# Fitting a minibinder to haloalkane dehalogenase

How can a small protein cover an oily surface while satisfying the polar groups scattered through it? This site on haloalkane dehalogenase mixes leucine, isoleucine, methionine and proline with hydroxyl groups and positive charges. Burying nonpolar atoms is generally favorable, but a polar group that loses its water needs another partner.

Target sequence: MEPDYRTWIAGGSHLELSGHRIFHRQDGPIDGRPVTLLHGYPTSSHDWVSILPALTESGCRVTTLDFLGFGASDKPRGHDYRMTEQATLVEQLWQRLGITGTALVAHDYGVSVAQELLARDSTRVRRMAWLNGGLYPDLYRPLPIQHLMTTPIGRLLNPLMSETTFRMTLRRILGRPVPDADLHQMWLAMTDGGGKHVQWALNRYHAERRANAGRWQQALENYSGPVLFVWGPADPISGGHLLPRLRERVPKARFEVLDEAPATGHYPQVENPGPVAAALVEFLAAQS

The binder has 63 residues and meets the site mainly through two helices.

Starting sequence: GDTPEDVKEIVEHLKVMAKEYKGDEDAIKAILLGGKEFLESVSSVSEEQKEEYMRQMREAAYN

The predicted pose of the binder on its target:
């Protein structure tokens, strides 16, 4: 994952949105096709680093952010983190940057933020690409350790996570080899600005998905623009077992299923960046 | 529910955490309490196996 996390952060800036410092980047031609990338839990916008050059070289103007509580953005303690708040922060970022229409690419945690953005006003989203994420809460399959960390015991244990246990968890959900140096970058993103202390509060997003399931599923299914799924079938959390539901409920979508051995897991843009970049470049280049 | 394999995986994570925090008395107490409460919630392994897992976590914490 080059450049590394610290160099990635140095290439961006902060905006004050709703009283919080929110890290963002804009990359590529100023007059390029607008694209917004939404990262997952518990990492950051740095998850996109390996695909960014292909997007910008193809003529995309790419906007990325770190959600509140993630990466280089503020990580307030005692805060009620909601994905609906994250959606509002994305809207404020768009307003501050003069973005009135954009393609949207979302992964993991970011898929629910994208569903809320679509539910509010889908006319702002020109095209929608989905990477692995909990789009159907009834099909969600958390790892045992992830489940424990959401309980009251997890309030005590989340600040005590080590890089070793973090890497153990990531290796359970990755389908392809990822170097330790890259897993270290993902750890730096999670721990930046005292992030271990807000992980329990951030993990409320599973309950929020269940509470908003109808609204967010309708937003996904009713979106009228072009749709792409770029999907890692080896993902134990939200992988191949979601594909039948996605094909049934979003039949117009194009599917790029990353099943070449070893099959892609939970982080397609990290573990298989070449095919992910190629699929996104083609999808985002389609005529306006 | 928690399968015997799921229980083993959680215990291995807790043992790694305990090793990382050797000498931090407050952290070790939290890890061992968390492990005990988790095992008390589980029905998929015997009480004998739960006791063995607690011994393993204490060994990881204290040697």
């Amino acid at each position: 994952m080059e450049p590394d996390y610290r160099t990635w952060i140095a290439g961006g800036s902060h905006l004050e949105l709703s009283g919080h410092r929110i890290f963002h980047r804009q990359d590529g031609p100023i007059d390029g096709r607008p694209v917004t990338l939404l990262h997952g839990y518990p990492t950051s916008s740095h998850d996109w680093v390996s695909i960014l050059p292909a997007l910008t070289e193809s003529g995309c103007r790419v906007t990325t952010l770190d959600f509140l509580g993630f990466g280089a953005s503020d990580k307030p303690r005692g805060h009620d983190y909601r994905m609906t708040e994250q959606a509002t922060l994305v809207e404020q970022l768009w307003q501050r940057l003069g973005i009135t229409g954009t393609a949207l690419v979302a992964h993991d945690y970011g898929v629910s933020v994208a569903q809320e953005l679509l539910a509010r006003d889908s006319t702002r989203v020109r095209r929608m690409a989905w990477l692995n994420g909990g789009l159907y809460p009834d099909l969600y399959r958390p790892l045992p350790i992830q489940h424990l960390m959401t309980t009251p015991i997890g309030r005590l244990l989340n600040p005590l996570m080590s890089e070793t246990t973090f890497r153990m968890t990531l290796r359970r959900i990755l389908g392809r080899p990822v170097p330790d140096a890259d897993l270290h970058q993902m750890w730096l993103a999670m721990t930046d600005g005292g992030g271990k202390h807000v992980q329990w509060a951030l993990n409320r997003y599973h309950a929020e998905r269940r509470a908003n399931a109808g609204r967010w599923q309708q937003a996904l299914e009713n979106y009228s623009g072009p749709v792409l799924f770029v999907w890692g079938p080896a993902d134990p959390i939200s992988g191949g077992h979601l594909l039948p539901r996605l094909r049934e409920r979003v039949p117009k979508a194009r599917f790029e299923v990353l099943d070449e051995a070893p099959a892609t897991g939970h982080y397609p843009q990290v573990e298989n960046p070449g095919p992910v970049a190629a699929a996104l470049v083609e999808f985002l280049a389609a005529q306006s | 529910g928690d399968t015997p394999e799921d229980v083993k995986e959680i215990v291995e994570h807790l043992k790694v955490m305990a090793k990382e925090y050797k000498g931090d008395e407050d952290a070790i107490k939290a890890i061992l309490l968390g492990g005990k409460e988790f095992l008390e919630s589980v029905s998929s392994v015997s009480e004998e196996q739960k006791e063995e897992y607690m011994r393993q976590m204490r060994e990881a914490a204290y040697n």

All structures and binding outcomes here are computed predictions, and none comes from an experiment. Each trial mutates the parent sequence, meaning the best design so far, and is compared with it.

## Trial 1: V16L and Y21F

Problem: What happens in helix 1 when V16L lengthens a side chain and Y21F removes a hydroxyl?

Solution: The variant ranks far lower and is set aside. In the parent sequence, V16 rests against target T164, T165 and M168, while Y21 touches target L160 and hydrogen bonds to K196. The variant cannot be placed reliably, so its contacts are unknown. Crowding at 16 or the missing hydroxyl could be responsible.

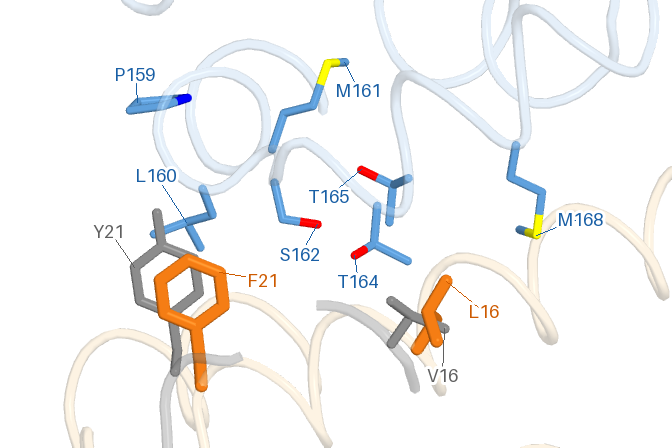
V16L and Y21F near target L160, T164, T165 and M168, with old side chains gray, new ones orange and target residues blue. Only one of the repeated predictions is pictured each time, with dashes for its possible hydrogen bonds; a bond that most other predictions lack is treated as absent in the text.

## Trial 2: D2Y

Problem: D2Y replaces a loop aspartate with tyrosine. Does a mutation so near the binder's N-terminus matter?

Solution: Predicted affinity is far higher, and D2Y is carried forward. D2 has no stable partner, whereas Y2 hydrogen bonds to target H147, probably adding an anchor at this end of the interface. Elsewhere, binder E20 gains a hydrogen bond to target S162, and binder M17 loses contact with target L157.

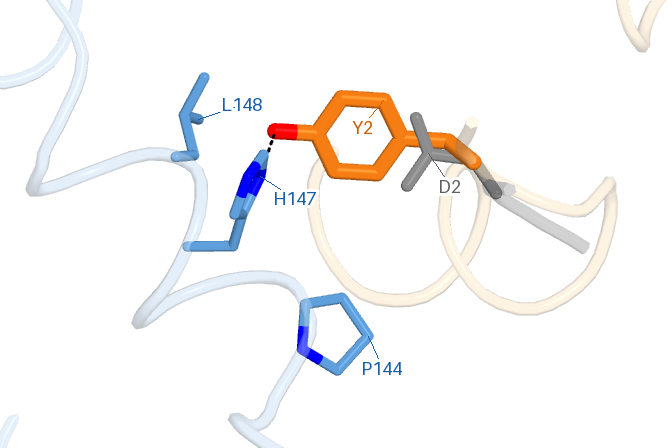
D2Y beside target P144, H147 and L148.

## Trial 3: H13E

Problem: How does helix 1 respond to the negative charge of H13E?

Solution: The mutation is expected to hurt, so H13 stays. Both side chains touch target I145 and M168, and glutamate adds a salt bridge to R172. Binder M17 gains target T165, but binder E9 loses target P144, and Y21 loses its bond to target K196. Those losses, or the cost of a charge beside nonpolar groups, may outweigh the bridge.

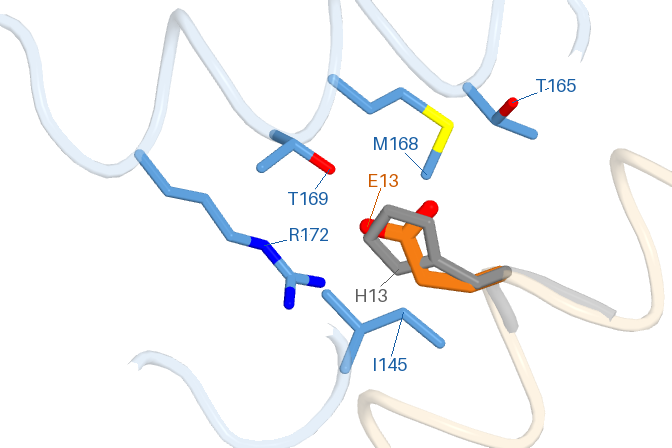
H13E among target I145, M168 and R172.

## Trial 4: A27I and L33F

Problem: A27I and L33F both add nonpolar bulk to helix 2. Which way does the ranking move?

Solution: The pair ranks lower and is dropped. I27 meets target L160, which alanine only grazes, but binder I31 loses its contact with that leucine. F33 merely brushes target L156, where L33 sits snugly. The added bulk seems to disturb the existing fit.

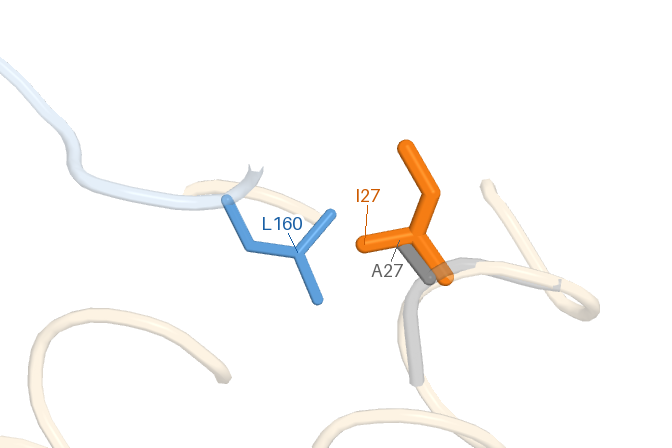
A27I next to target L160.

## Trial 5: A30K and E37L

Problem: What follows when helix 2 gains a positive charge through A30K and sheds a negative one through E37L?

Solution: The predicted effect is positive, and both mutations join the parent sequence. A30 touches target L156, while K30 spans L156 and L160, plausibly using its hydrocarbon stem. L37 keeps glutamate's contact with target I153 and may suit that nonpolar partner better. Either mutation could supply the gain.

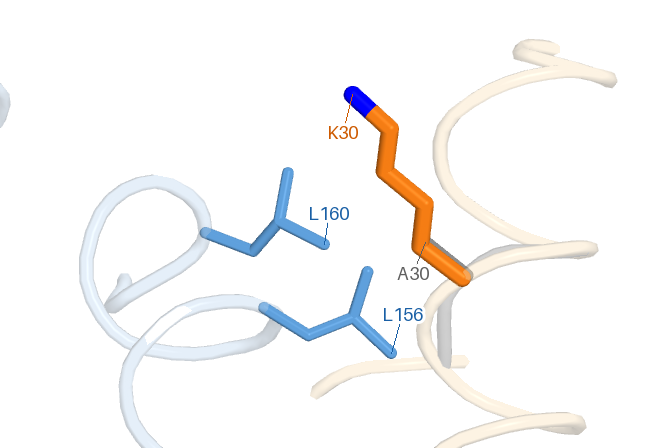
A30K with target L156 and L160.

## Trial 6: E20S and F38M

Problem: E20S shortens a polar side chain in helix 1, and F38M trades a ring for a flexible chain in helix 2. What is the result?

Solution: This variant ranks higher and becomes the parent sequence. E20 hydrogen bonds to target S162 and T164, while S20 keeps only the S162 bond. M38 lies against target L148 as F38 does, and binder I10 loses touch with L148. The contacts do not explain the improvement.

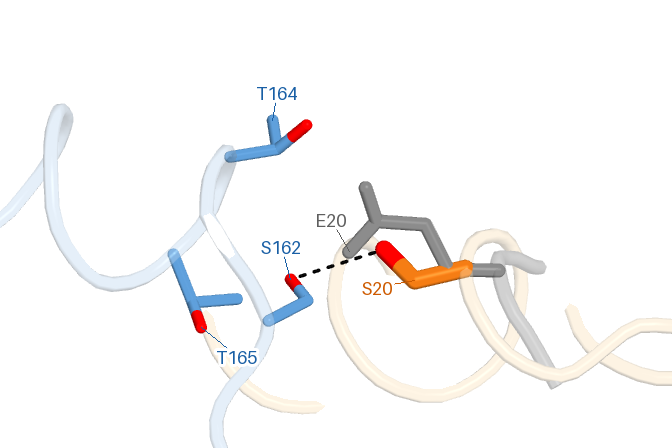
E20S near target S162, T164 and T165.

## Trial 7: I10Y

Problem: What does a large aromatic side chain do in helix 1 when I10Y introduces it?

Solution: Predicted affinity is much lower, and I10 remains. Isoleucine touches target P144, whereas tyrosine reaches P144, I145 and L148 and hydrogen bonds to the P144 backbone. Binder H13 also gains target M168 and a bond to T169. However, binder Y2 loses its bond to the target's L148 backbone, suggesting that the new ring disturbs the loop's anchor.

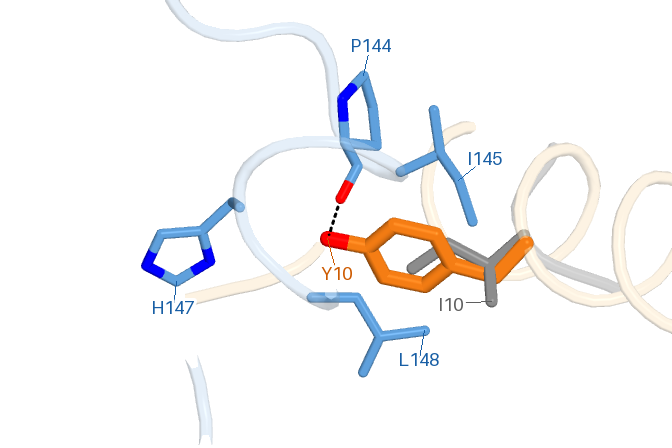
I10Y beside target P144, I145, H147 and L148.

## Trial 8: I10N and K30W

Problem: I10N puts an amide in helix 1, and K30W puts an indole in helix 2. How do they fare together?

Solution: They are expected to hurt badly, and neither is kept. In the parent sequence, I10 meets target P144 and K30 lies across target L156 and L160. No dependable arrangement emerges for the variant. Asparagine may be too polar for its place, or tryptophan too large.

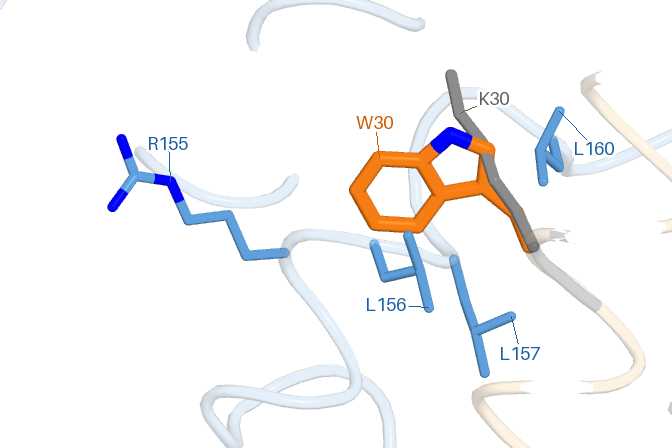
K30W, with the variant overlaid on the earlier design's pose, near target R155, L156, L157 and L160.

## Trial 9: Y2G and Y21F

Problem: What if Y2G removes the loop tyrosine's side chain while Y21F removes the helix 1 tyrosine's hydroxyl?

Solution: The design ranks lower, so both tyrosines stay. Y2 lies against target H147 and L148, hydrogen bonding to H147 and the L148 backbone, and glycine retains none of this. F21 still touches target L160 but lacks the bonds to its backbone and to K196. Either set of losses could account for the drop.

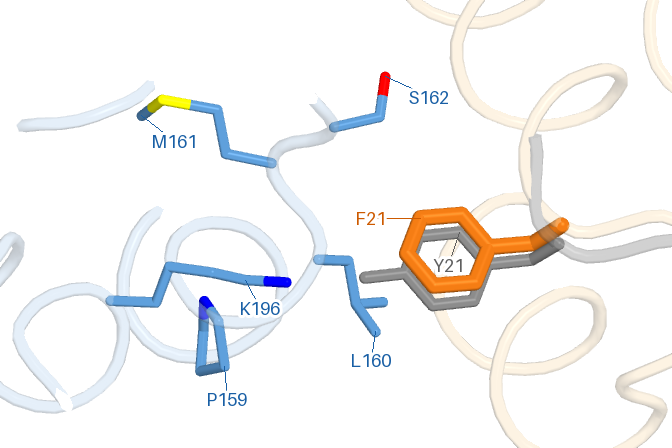
Y21F with target L160 and K196.

## Trial 10: D6E

Problem: D6E lengthens an acidic side chain in helix 1 by one carbon. Does that register?

Solution: Predicted affinity is essentially unchanged, and the parent sequence keeps D6. Both residues rest against target P144, which suggests that this contact tolerates either length.

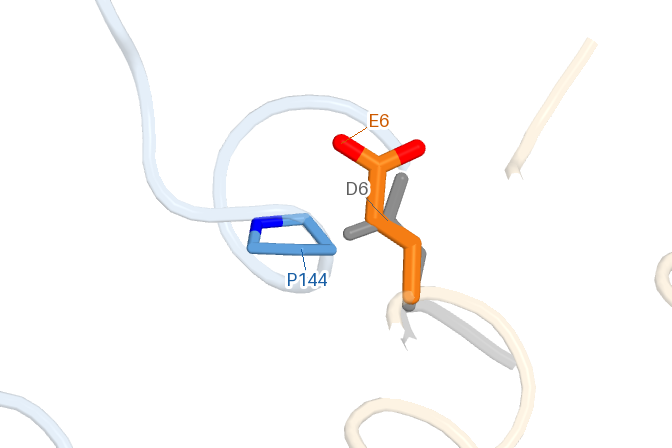
D6E next to target P144.

## Trial 11: Y2W and I10V

Problem: Y2W enlarges the loop's ring, and I10V trims a methyl group from helix 1. What is the net effect?

Solution: The predicted effect is negative, and the pair is discarded. W2 touches target P144 as well as H147 and L148, but makes none of tyrosine's hydrogen bonds. V10 keeps target P144 and adds I145. The missing bonds are a plausible cause, although valine's share is unknown.

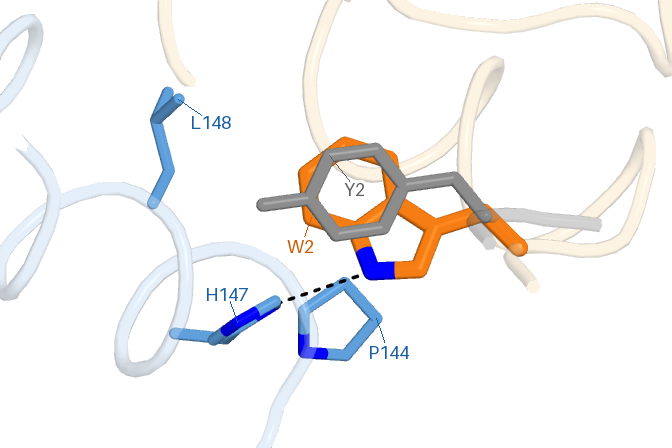
Y2W among target P144, H147 and L148.

## Trial 12: H13V

Problem: How does a small, branched, nonpolar residue compare with histidine when H13V alters helix 1?

Solution: The two rank about equally, and H13 is retained. Valine preserves the contacts with target I145 and T165 and adds M168, while binder M17 gains target T165. Histidine's ring therefore appears dispensable here.

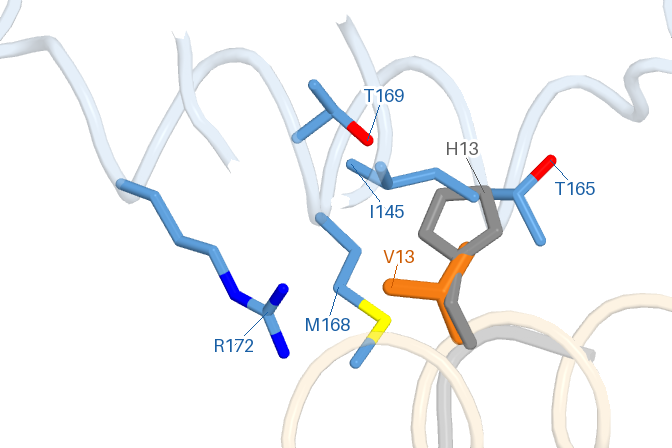
H13V near target I145, T165 and M168.

## Trial 13: H13L and I31L

Problem: H13L and I31L place a leucine in each interface helix. Where does this variant rank?

Solution: It ranks below the parent sequence, which stands. L13 keeps target I145 and T165 and adds M168, and L31 touches target L160 as I31 does. Binder L14 gains target L157, and M17 gains target T165. Yet binder S20 and Y21 lose their bonds to target S162 and the L160 backbone, respectively. One leucine or both may shift the binder against that target loop.

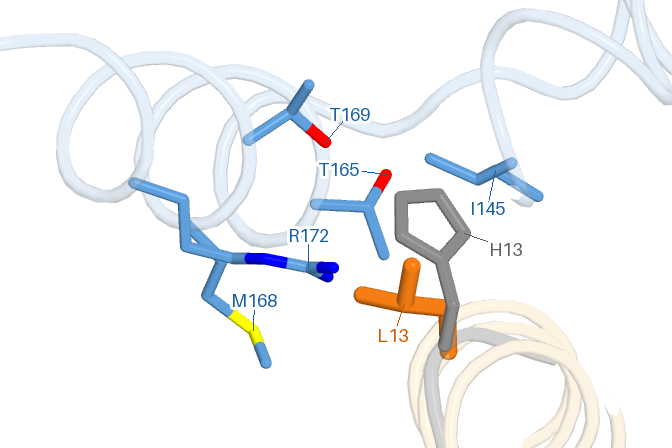
H13L beside target I145, T165 and M168.

## Trial 14: E12R and L14A

Problem: Within helix 1, E12R reverses a charge and L14A shrinks a nonpolar side chain. What should we expect?

Solution: Predicted affinity falls sharply, and neither mutation is adopted. E12 has no lasting target contact, while R12 reaches target M168. L14 skims target L157, and alanine loses even that. Binder H13 exchanges target T165 for M168. These modest changes hardly explain the drop. Perhaps L14 supports the binder's fold, or arginine is unwelcome at a site containing target R172.

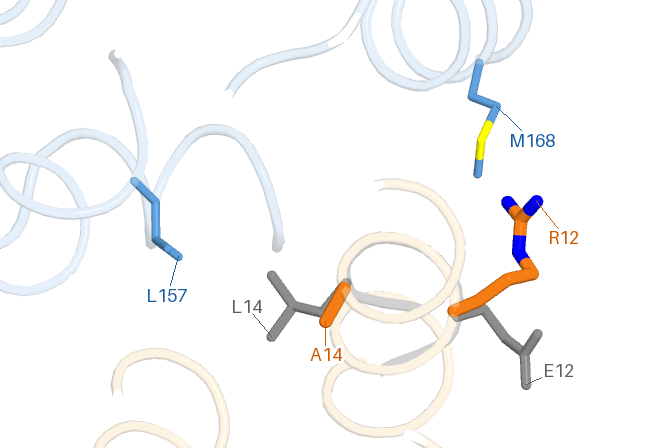
E12R and L14A with target L157 and M168.

## Trial 15: L14F

Problem: What happens when L14F alone makes that helix 1 position larger?

Solution: The mutation is expected to hurt, so L14 stays. Phenylalanine settles against target L148 and L157, where leucine only skims L157. Binder H13 again trades target T165 for M168, A27 gains target L160, and L33 loses target L156. Changes across both helices suggest that the ring alters how they sit.

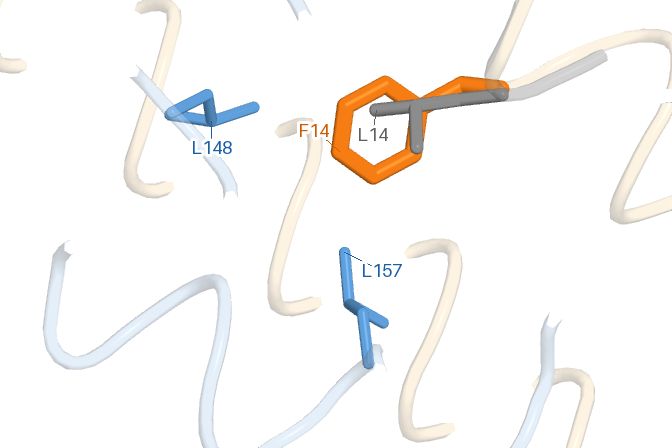
L14F near target L148 and L157.

## Trial 16: D6E and K29E

Problem: What comes of combining D6E with K29E, a charge reversal in helix 2?

Solution: The predicted effect is roughly neutral, leaving the parent sequence in place. Binder position 6 still touches target P144. Neither residue at 29 steadily engages the target, which probably explains why its charge matters little.

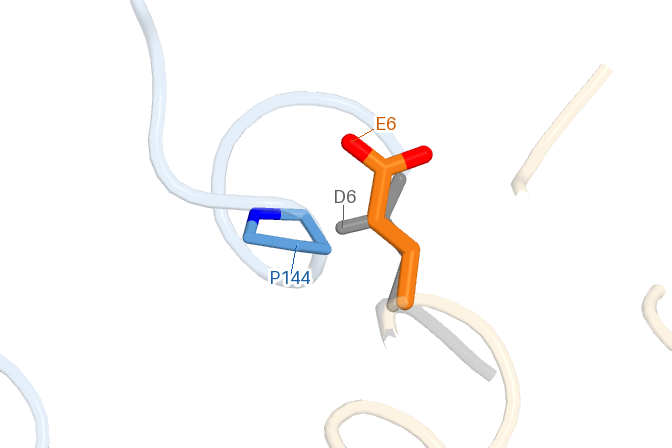
D6E alongside target P144.

## What this target wants from a binder

The best design carries D2Y, E20S, A30K, E37L and F38M. It ranks far higher than the start, and its interface is predicted with confidence.

Final sequence: GYTPEDVKEIVEHLKVMAKSYKGDEDAIKKILLGGKLMLESVSSVSEEQKEEYMRQMREAAYN

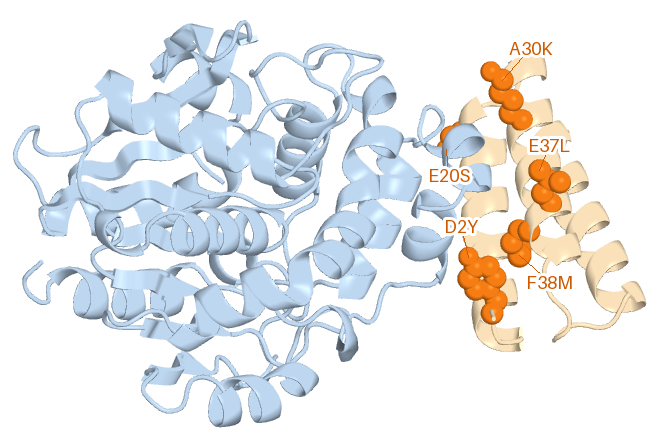
The final complex, with the target pale blue, the binder pale orange and side chains that differ from the start as orange spheres.

The predictions favor nonpolar packing flanked by hydrogen bonds. The clearest gain is tyrosine at binder position 2, which bonds to target H147 and the L148 backbone. At the other end, binder S20 bonds to target S162, and Y21 to target K196 and the L160 backbone, although positions 20 and 21 are tested only in paired mutations.

Between these anchors, the favored side chains are moderate in size. Binder I10 meets target P144, histidine or valine at 13 meets I145 and T165, and binder V16 meets T164, T165 and M168. Binder M17, K30, I31, L33, L37 and M38 cover the patch formed by target L148, I153, L156 and L160. Binder E9 pairs with target R172, and either acid serves at position 6.

The predictions argue against tyrosine at 10, glutamate at 13 and phenylalanine at 14. Paired mutations also suggest caution about shrinking L14, replacing Y2 or Y21, or putting large rings at 30 or 33. Several lower-ranked variants gain contacts, so judge each new contact together with what the rest of the interface gives up for it.